Client: The target is the DUF3048 C-terminal domain-containing protein, with this sequence: MGHRGRPPQGGKATSLTADFGNHSTSWQYQGGTYVNTNSYAAQGDQFPADSVLVMRVKVGDAGYRDPAGYPVPETKFEGTGAALLFHGGRVVRGTWEKDGLTGTIQLSTKDGELTVPAGHVWVELVPAVNGDVTFAK

The starting nanobody is: QVQLVETGGGLVQAGGSLRLSCATSGFTFNILSSGWYRQAPGKERELVASITSGGGTAYADSVKGRFTISRDNAKNTISLEMNSLKPDDTAVYYCNIIIVAGRLTDNWGQGTQVTVSS

This is the structural model for those sequences.
Amino acid sequence: MGHRGRPPQGGKATSLTADFGNHSTSWQYQGGTYVNTNSYAAQGDQFPADSVLVMRVKVGDAGYRDPAGYPVPETKFEGTGAALLFHGGRVVRGTWEKDGLTGTIQLSTKDGELTVPAGHVWVELVPAVNGDVTFAK
Amino acid sequence: QVQLVETGGGLVQAGGSLRLSCATSGFTFNILSSGWYRQAPGKERELVASITSGGGTAYADSVKGRFTISRDNAKNTISLEMNSLKPDDTAVYYCNIIIVAGRLTDNWGQGTQVTVSS
Repeated sequence: MGHRGRPPQGGKATSLTADFGNHSTSWQYQGGTYVNTNSYAAQGDQFPADSVLVMRVKVGDAGYRDPAGYPVPETKFEGTGAALLFHGGRVVRGTWEKDGLTGTIQLSTKDGELTVPAGHVWVELVPAVNGDVTFAK
Repeated sequence: QVQLVETGGGLVQAGGSLRLSCATSGFTFNILSSGWYRQAPGKERELVASITSGGGTAYADSVKGRFTISRDNAKNTISLEMNSLKPDDTAVYYCNIIIVAGRLTDNWGQGTQVTVSS
């Protein structure tokens, strides 16, 4: 498959929940893909994902609410943060880095560049301070 | 490969409105983040507005309440509605996307000039 190098090894992780503070998303590894287990109304028209990439990001408050009454988050993609790549029923921990708002972005582990396997990737941007990411074997 | 084409720039009087549009193509993987940046002469490029794959937005303080970013995934288009334009909004505006295609790749358009006259 394209872009496949030797993937980093990771621990078993067959389910995950991303907690954004005011809502959460949950995924279950089933039959080779991650299936979202939230209600349809919370997730729109989502397809099963081959990978789920979670990035821990700085998120502030934009100062107003959406039509449903939830605070609108303000996410500025810069600096560094934790990353978790869920693929194949396993999780690899890494770091993302972006040098300023206009700089390049990189994804890495202690062993070098972390690449995301080919296929459909769902990305979760989880607040570093008031959010959380949990997973089970 | 990945192409971003901005349209909608031009000359407008203060208080006027413009809509910038960015057509994106040349990729088959999810967009992580999309945005509009601007660079005025003698200044560094700055974020104007961004929208994430989950719909979360961010705006520069100087444009909050006046500018609105939106994304149409069916048309692969990122738009910036600019209202109540001020001379200080004069800049080259750049479309940006970050996509996941093996690596995270940061992709930029060529820019479109917006000039606001007093």

Consultant: All the structures and outcomes here come from computation, not from experiment.

Client: Numbering sequentially along each chain, the first mutant of the nanobody is Thr57→Lys/Ala58→Asp. What happens?

Consultant: Both sit in CDR2, where Thr57 grazes the target's Pro73, Glu74 and Thr75, and Ala58 rests against Glu74. By the model, the mutant is less likely to bind than the starting design. It has no reliable pose, and the pair alone cannot show which substitution is responsible.

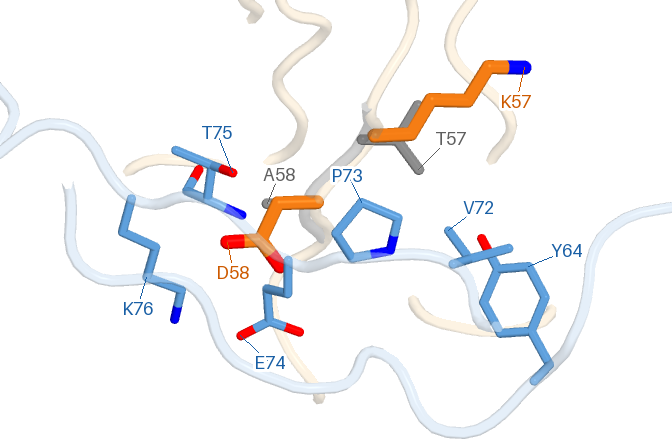
Thr57→Lys/Ala58→Asp overlaid on the starting pose, with old side chains gray, new ones orange, and target residues including Pro73, Glu74 and Thr75 blue. Here and below, any dashes link polar atoms that lie close in one sampled model; the text counts only contacts that most of the models share.

Client: What about Ala58→Asp/Gly102→Arg?

Consultant: Ala58 contacts the target's Glu74, while Gly102 in CDR3 shares a backbone hydrogen bond with the target's Val116. The model makes binding less likely, and the placement is too uncertain to describe new contacts.

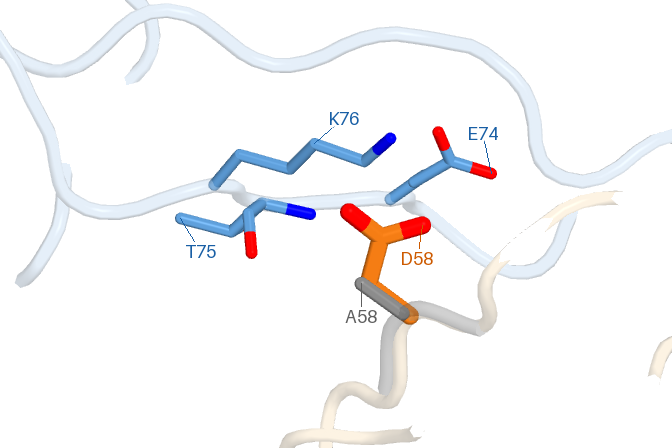
Ala58→Asp overlaid on the starting pose, beside target Glu74, Thr75 and Lys76.

Client: And Ala58→Asp alone?

Consultant: This replaces the methyl group against the target's Glu74 with an acidic side chain. The mutant is less likely to bind, by the model, and has no dependable pose. Repulsion from Glu74 may be a cost that nothing in this mutant offsets.

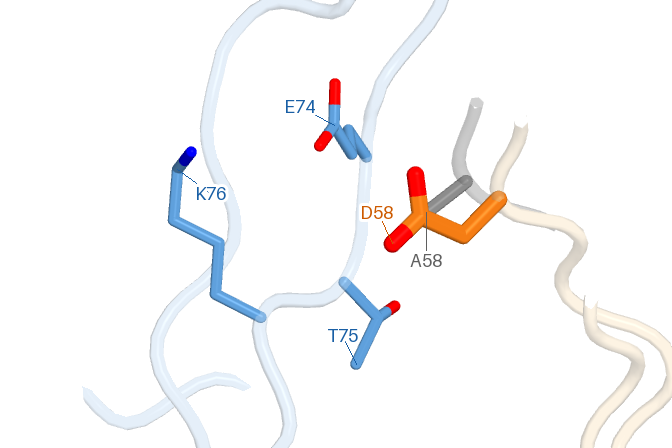
Ala58→Asp with target Glu74, Thr75 and Lys76.

Client: How does Thr57→Lys do by itself?

Consultant: Thr57 only brushes the target from Pro73 to Thr75. With lysine, predicted binding is less likely, and no clear pose emerges. Such light contacts do not explain the loss, though threonine's preference for an extended backbone might matter.

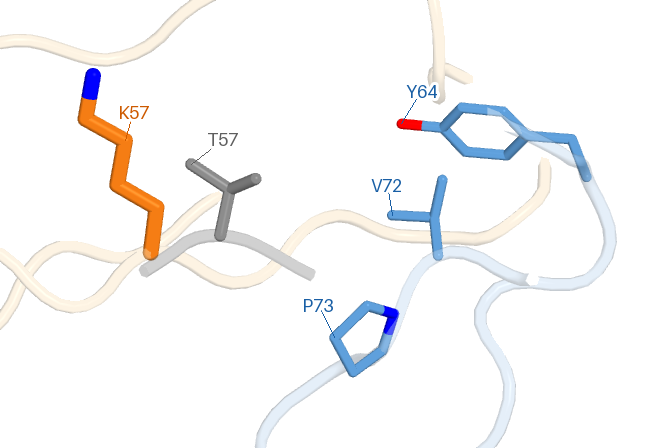
Thr57→Lys with target Tyr64, Val72 and Pro73.

Client: What does Phe29→Asn/Gly102→Ile do?

Consultant: Phe29 in CDR1 has no lasting contact with the target, whereas Gly102 pairs with the backbone of the target's Val116. The model finds this mutant less likely to bind and cannot place it firmly. A branched isoleucine might strain that pairing, or losing the ring might unsettle CDR1.

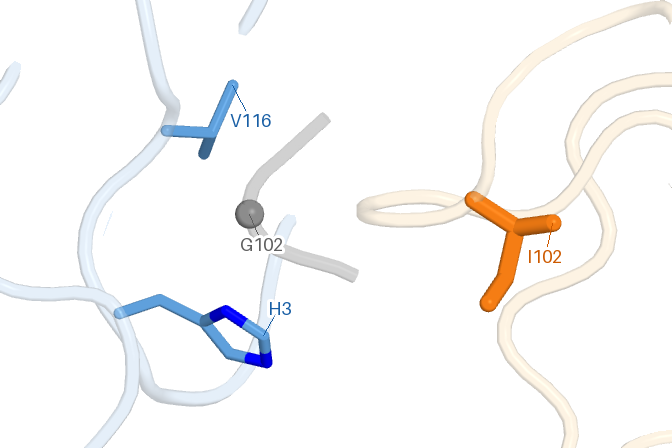
Gly102→Ile overlaid on the starting pose, near target His3 and Val116.

Client: And Asn30→Tyr/Gly102→Arg?

Consultant: Asn30 in CDR1 lies against the target's Val121 and hydrogen-bonds to its backbone, while Gly102 bonds to the target's Val116. Binding is less likely, by the model, with no trustworthy pose. Both substitutions could disturb a hydrogen bond to the target's backbone, so neither can be singled out.

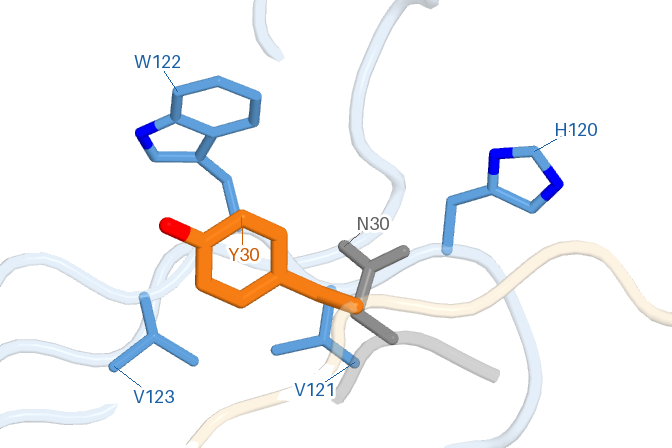
Asn30→Tyr with target His120, Val121, Trp122 and Val123.

Client: What happens with Ser33→Ile/Asp106→Tyr?

Consultant: Ser33 in CDR1 touches the target's Phe77, and Asp106 in CDR3 forms a salt bridge with the target's Lys98. This mutant is computed to be less likely to bind, and its contacts are unresolved. Both substitutions add bulk in place of a small polar residue, so crowding is plausible.

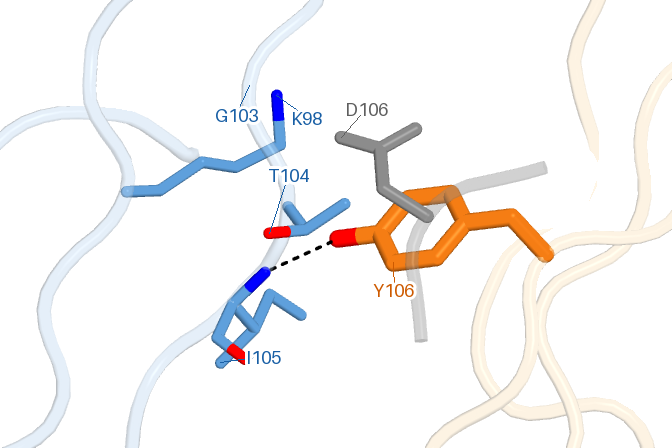
Asp106→Tyr with target Lys98, Gly103, Thr104 and Ile105.

Client: What about Gly102→Arg on its own?

Consultant: Glycine holds the target's Val116 purely through its backbone. Arginine leaves the nanobody less likely to bind, by the model, and without a settled pose. Every mutant that replaces this glycine loses ground, which suggests that the loop needs its flexibility or small size.

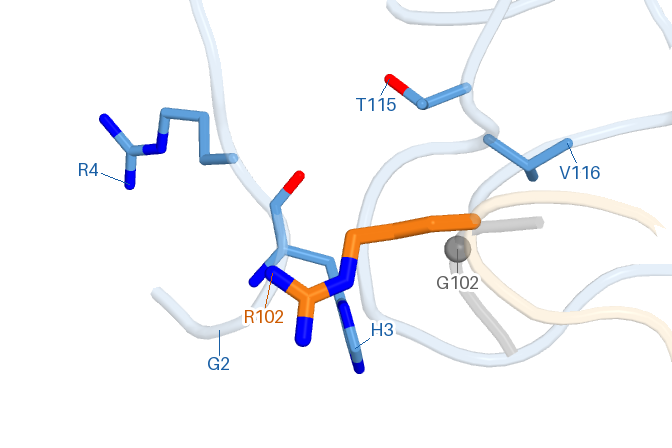
Gly102→Arg overlaid on the starting pose, near target His3, Arg4, Thr115 and Val116.

Client: How does Ser50→Leu fare?

Consultant: Ser50 in CDR2 just reaches the target's Thr75. The model rates the mutant less likely to bind and gives no firm placement. There may be too little room for leucine here.

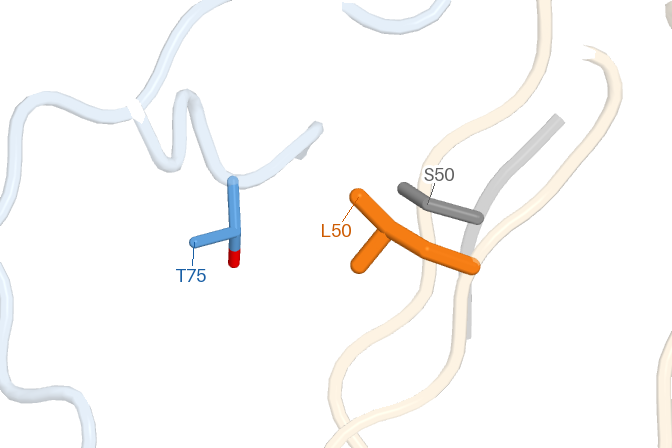
Ser50→Leu with target Thr75.

Client: And Asp106→Trp?

Consultant: This trades the acid paired with the target's Lys98 for a large aromatic group. Binding becomes less likely in the prediction, with no reliable new contacts. The salt bridge cannot form, but the size of the ring could just as well be the cause, as it could with tyrosine.

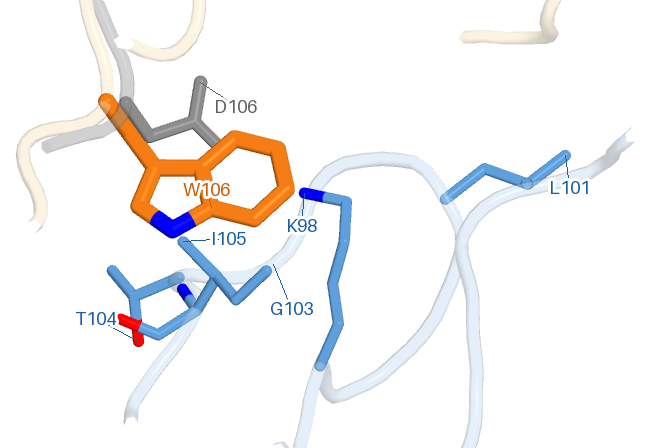
Asp106→Trp overlaid on the starting pose, near target Lys98, Leu101, Gly103 and Ile105.

Client: What does Ser53→Pro do?

Consultant: Ser53 in CDR2 makes glancing contact with the target's Val123. By the model, the mutant is less likely to bind, and its pose is uncertain. Proline removes both the hydroxyl and the backbone NH and stiffens the loop, any of which might hinder its approach.

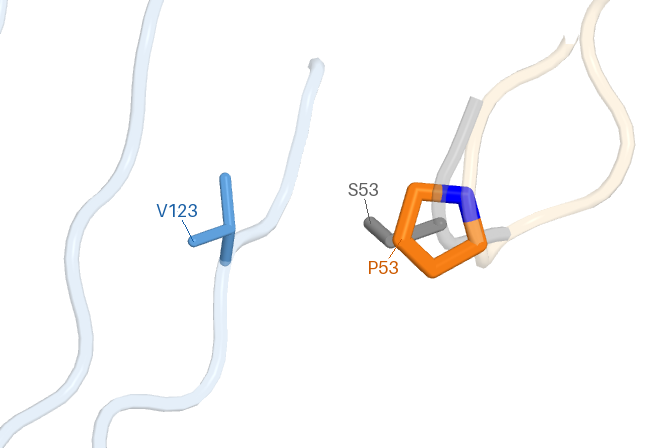
Ser53→Pro with target Val123.

Client: What about Thr57→Lys/Ile98→Val?

Consultant: Thr57 skims the target around Glu74, and Ile98 in CDR3 leans on the target's Phe77 and Lys98. The pair is less likely to bind, by the model, with no convincing pose. Lys57 is already unfavorable alone, so this says little about valine.

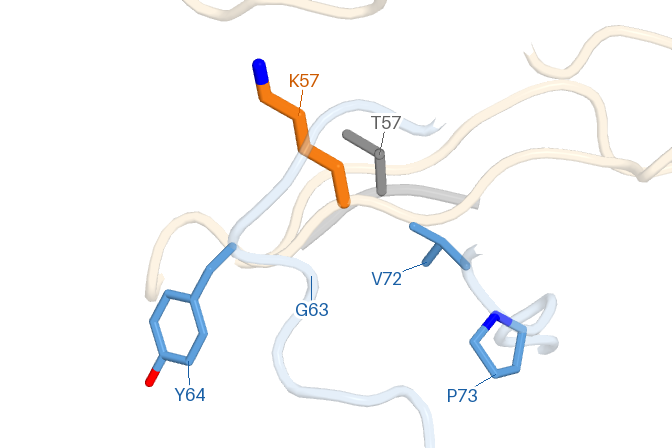
Thr57→Lys with target Gly63, Tyr64, Val72 and Pro73.

Client: And Ser50→Tyr/Ile98→Val?

Consultant: Ser50 lightly touches the target's Thr75, while Ile98 meets its Phe77 and Lys98. The model judges binding less likely and leaves the contacts undefined. Tyrosine may crowd position 50, as leucine may, although valine could contribute. The starting nanobody remains the best design so far.

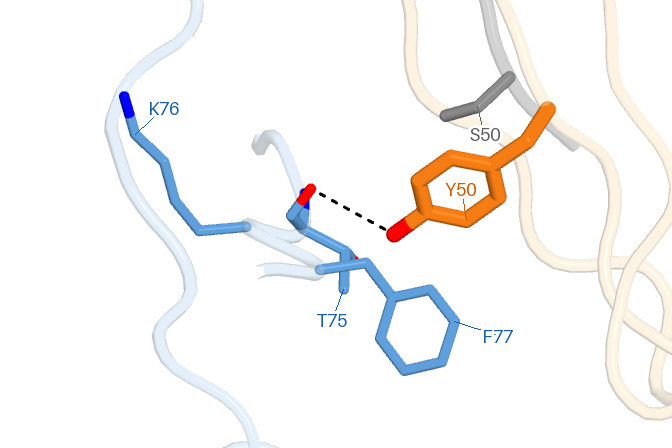
Ser50→Tyr with target Thr75, Lys76 and Phe77.

Client: What happens with Thr52→Phe/Ala58→Asp?

Consultant: In CDR2, Thr52 rests on the target's Thr75 and Leu125, and Ala58 on its Glu74. This mutant is far more likely to bind, by the model, and becomes the best design so far, so both substitutions carry forward.

Phe52 keeps the threonine's contacts and also reaches the target's Phe77. Asp58 lies against the target's Thr75 and Lys76 and forms a salt bridge with that lysine, despite the negative Glu74 nearby. Elsewhere, the nanobody's Ser53 gains a hydrogen bond to the backbone of target Val123, while its Leu32 and Ser33 lose touch with target Leu125 and Phe77, respectively.

Since Asp58 alone is unfavorable, adding Phe52 is what turns that mutant around, probably by filling a hydrophobic patch. Phe52 never appears without Asp58, however, so whether the aspartate adds anything is unknown.

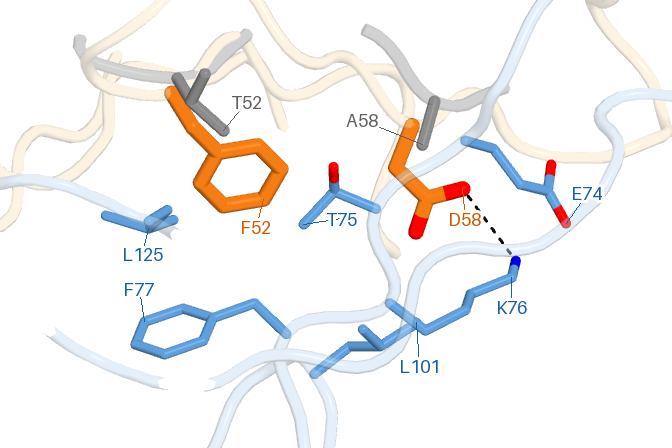
Thr52→Phe/Ala58→Asp with target Glu74, Thr75, Lys76, Phe77 and Leu125.

Client: On that design, what does Asp106→Asn do?

Consultant: Here Asp106 no longer pairs with the target's Lys98 and only grazes its Gly103, Thr104 and Ile105. The model makes the mutant more likely to bind, so Asn106 joins the best design so far.

Asn106 hydrogen-bonds to the backbone of target Gly103. The nanobody's Asn30 adds a hydrogen bond to the backbone of target Gly119 and a contact with His120, and framework Trp108 meets target Thr102. The nanobody's Leu47 and Asp58 lose their contacts with target Leu101 and Thr75, respectively. Asparagine probably suits this spot because it can donate a hydrogen bond, which a charged aspartate side chain cannot, without the bulk of tyrosine or tryptophan.

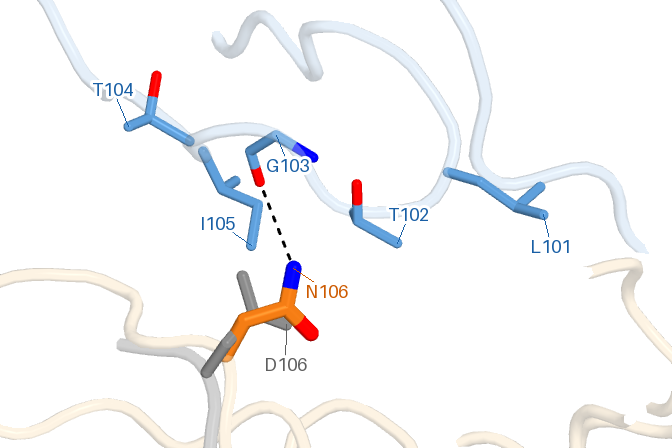
Asp106→Asn with target Leu101, Thr102, Gly103, Thr104 and Ile105.

Client: How does Ile98→Leu fare?

Consultant: Ile98 now sits against the target's Phe77 and Ile105. With leucine, the nanobody is far less likely to bind, by the model, so isoleucine stays. Leu98 touches the same residues, and the nanobody's Ser53 loses its packing against target Val123. These contacts hardly explain so large a drop, though the site may depend on where the side chain branches.

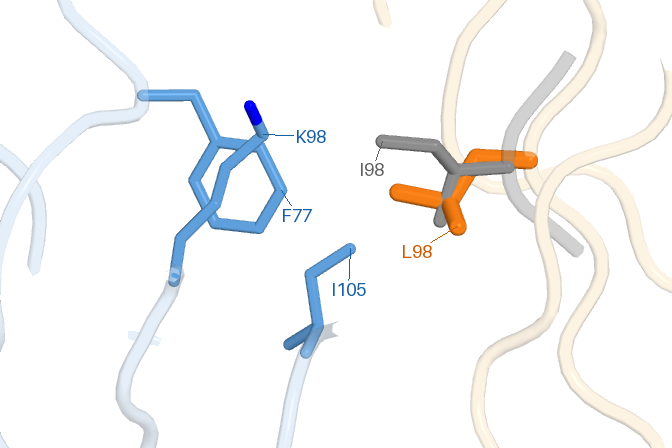
Ile98→Leu with target Phe77, Lys98 and Ile105.

Client: And Asp58→Asn/Leu104→Phe?

Consultant: Asp58 pairs with the target's Lys76 near Glu74, and Leu104 in CDR3 nestles against the target's Met55, Ile105 and Leu107. By the model, this mutant is less likely to bind than the best design so far, and neither substitution is kept.

Asn58 gives up the salt bridge, touches target Glu74 and hydrogen-bonds to the backbone of Thr75. Phe104 keeps the leucine's partners. The nanobody's Phe29 gains contact with target His120, and its Leu47 with target Leu101, but its Leu32 leaves target Met55 and Val123, and its Ile98 leaves target Phe77. The larger ring may push neighboring side chains off the target, or the lost salt bridge may matter; the two cannot be separated here.

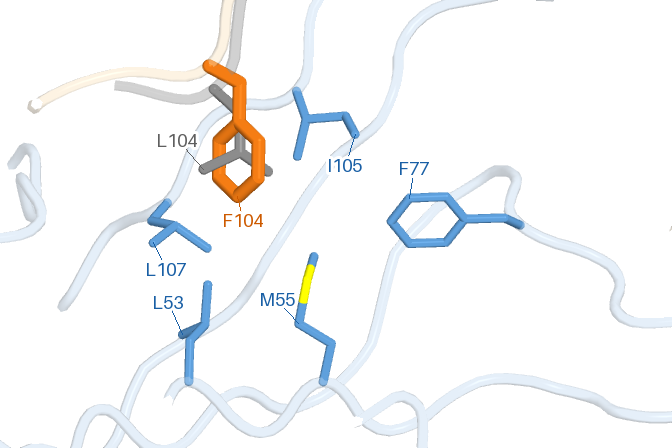
Leu104→Phe with target Leu53, Met55, Phe77, Ile105 and Leu107.

Client: Which design is best overall?

Consultant: The one carrying Thr52→Phe/Ala58→Asp/Asp106→Asn. It is far more likely to bind than the start, by the model, and its interface is predicted with confidence. Its sequence is: QVQLVETGGGLVQAGGSLRLSCATSGFTFNILSSGWYRQAPGKERELVASIFSGGGTDYADSVKGRFTISRDNAKNTISLEMNSLKPDDTAVYYCNIIIVAGRLTNNWGQGTQVTVSS

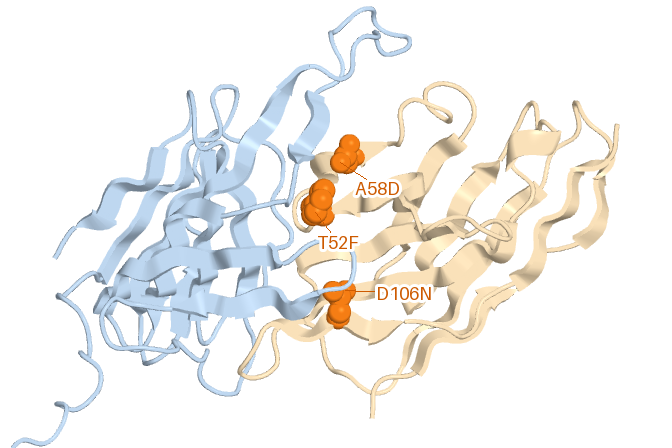
The whole final complex, with the target pale blue, the nanobody pale orange, and Phe52, Asp58 and Asn106 as orange spheres.

Client: So what does this target want from a binder?

Consultant: The predictions favor closely fitted hydrophobic side chains over the target's strands. The nanobody's Leu32, Phe52 and Ile98 gather around target Phe77, its Leu104 covers target Met55, Ile105 and Leu107, and its Val100 covers target Val116 and Val121.

Around that core, they favor compact residues that hydrogen-bond to the target's backbone: the nanobody's Asn30 to Gly119 and Val121, Ser53 to Val123, Thr57 to Thr75, Gly102 to Val116, and Asn106 to Gly103. Salt bridges join the nanobody's Lys64 to target Glu74, Arg103 to target Glu113, and Asp58 to target Lys76, although Asp58 does well only alongside Phe52.

In the nanobody, the predictions argue against bulky residues at 50, 102 and 106, proline at 53, lysine at 57, and even leucine in place of Ile98.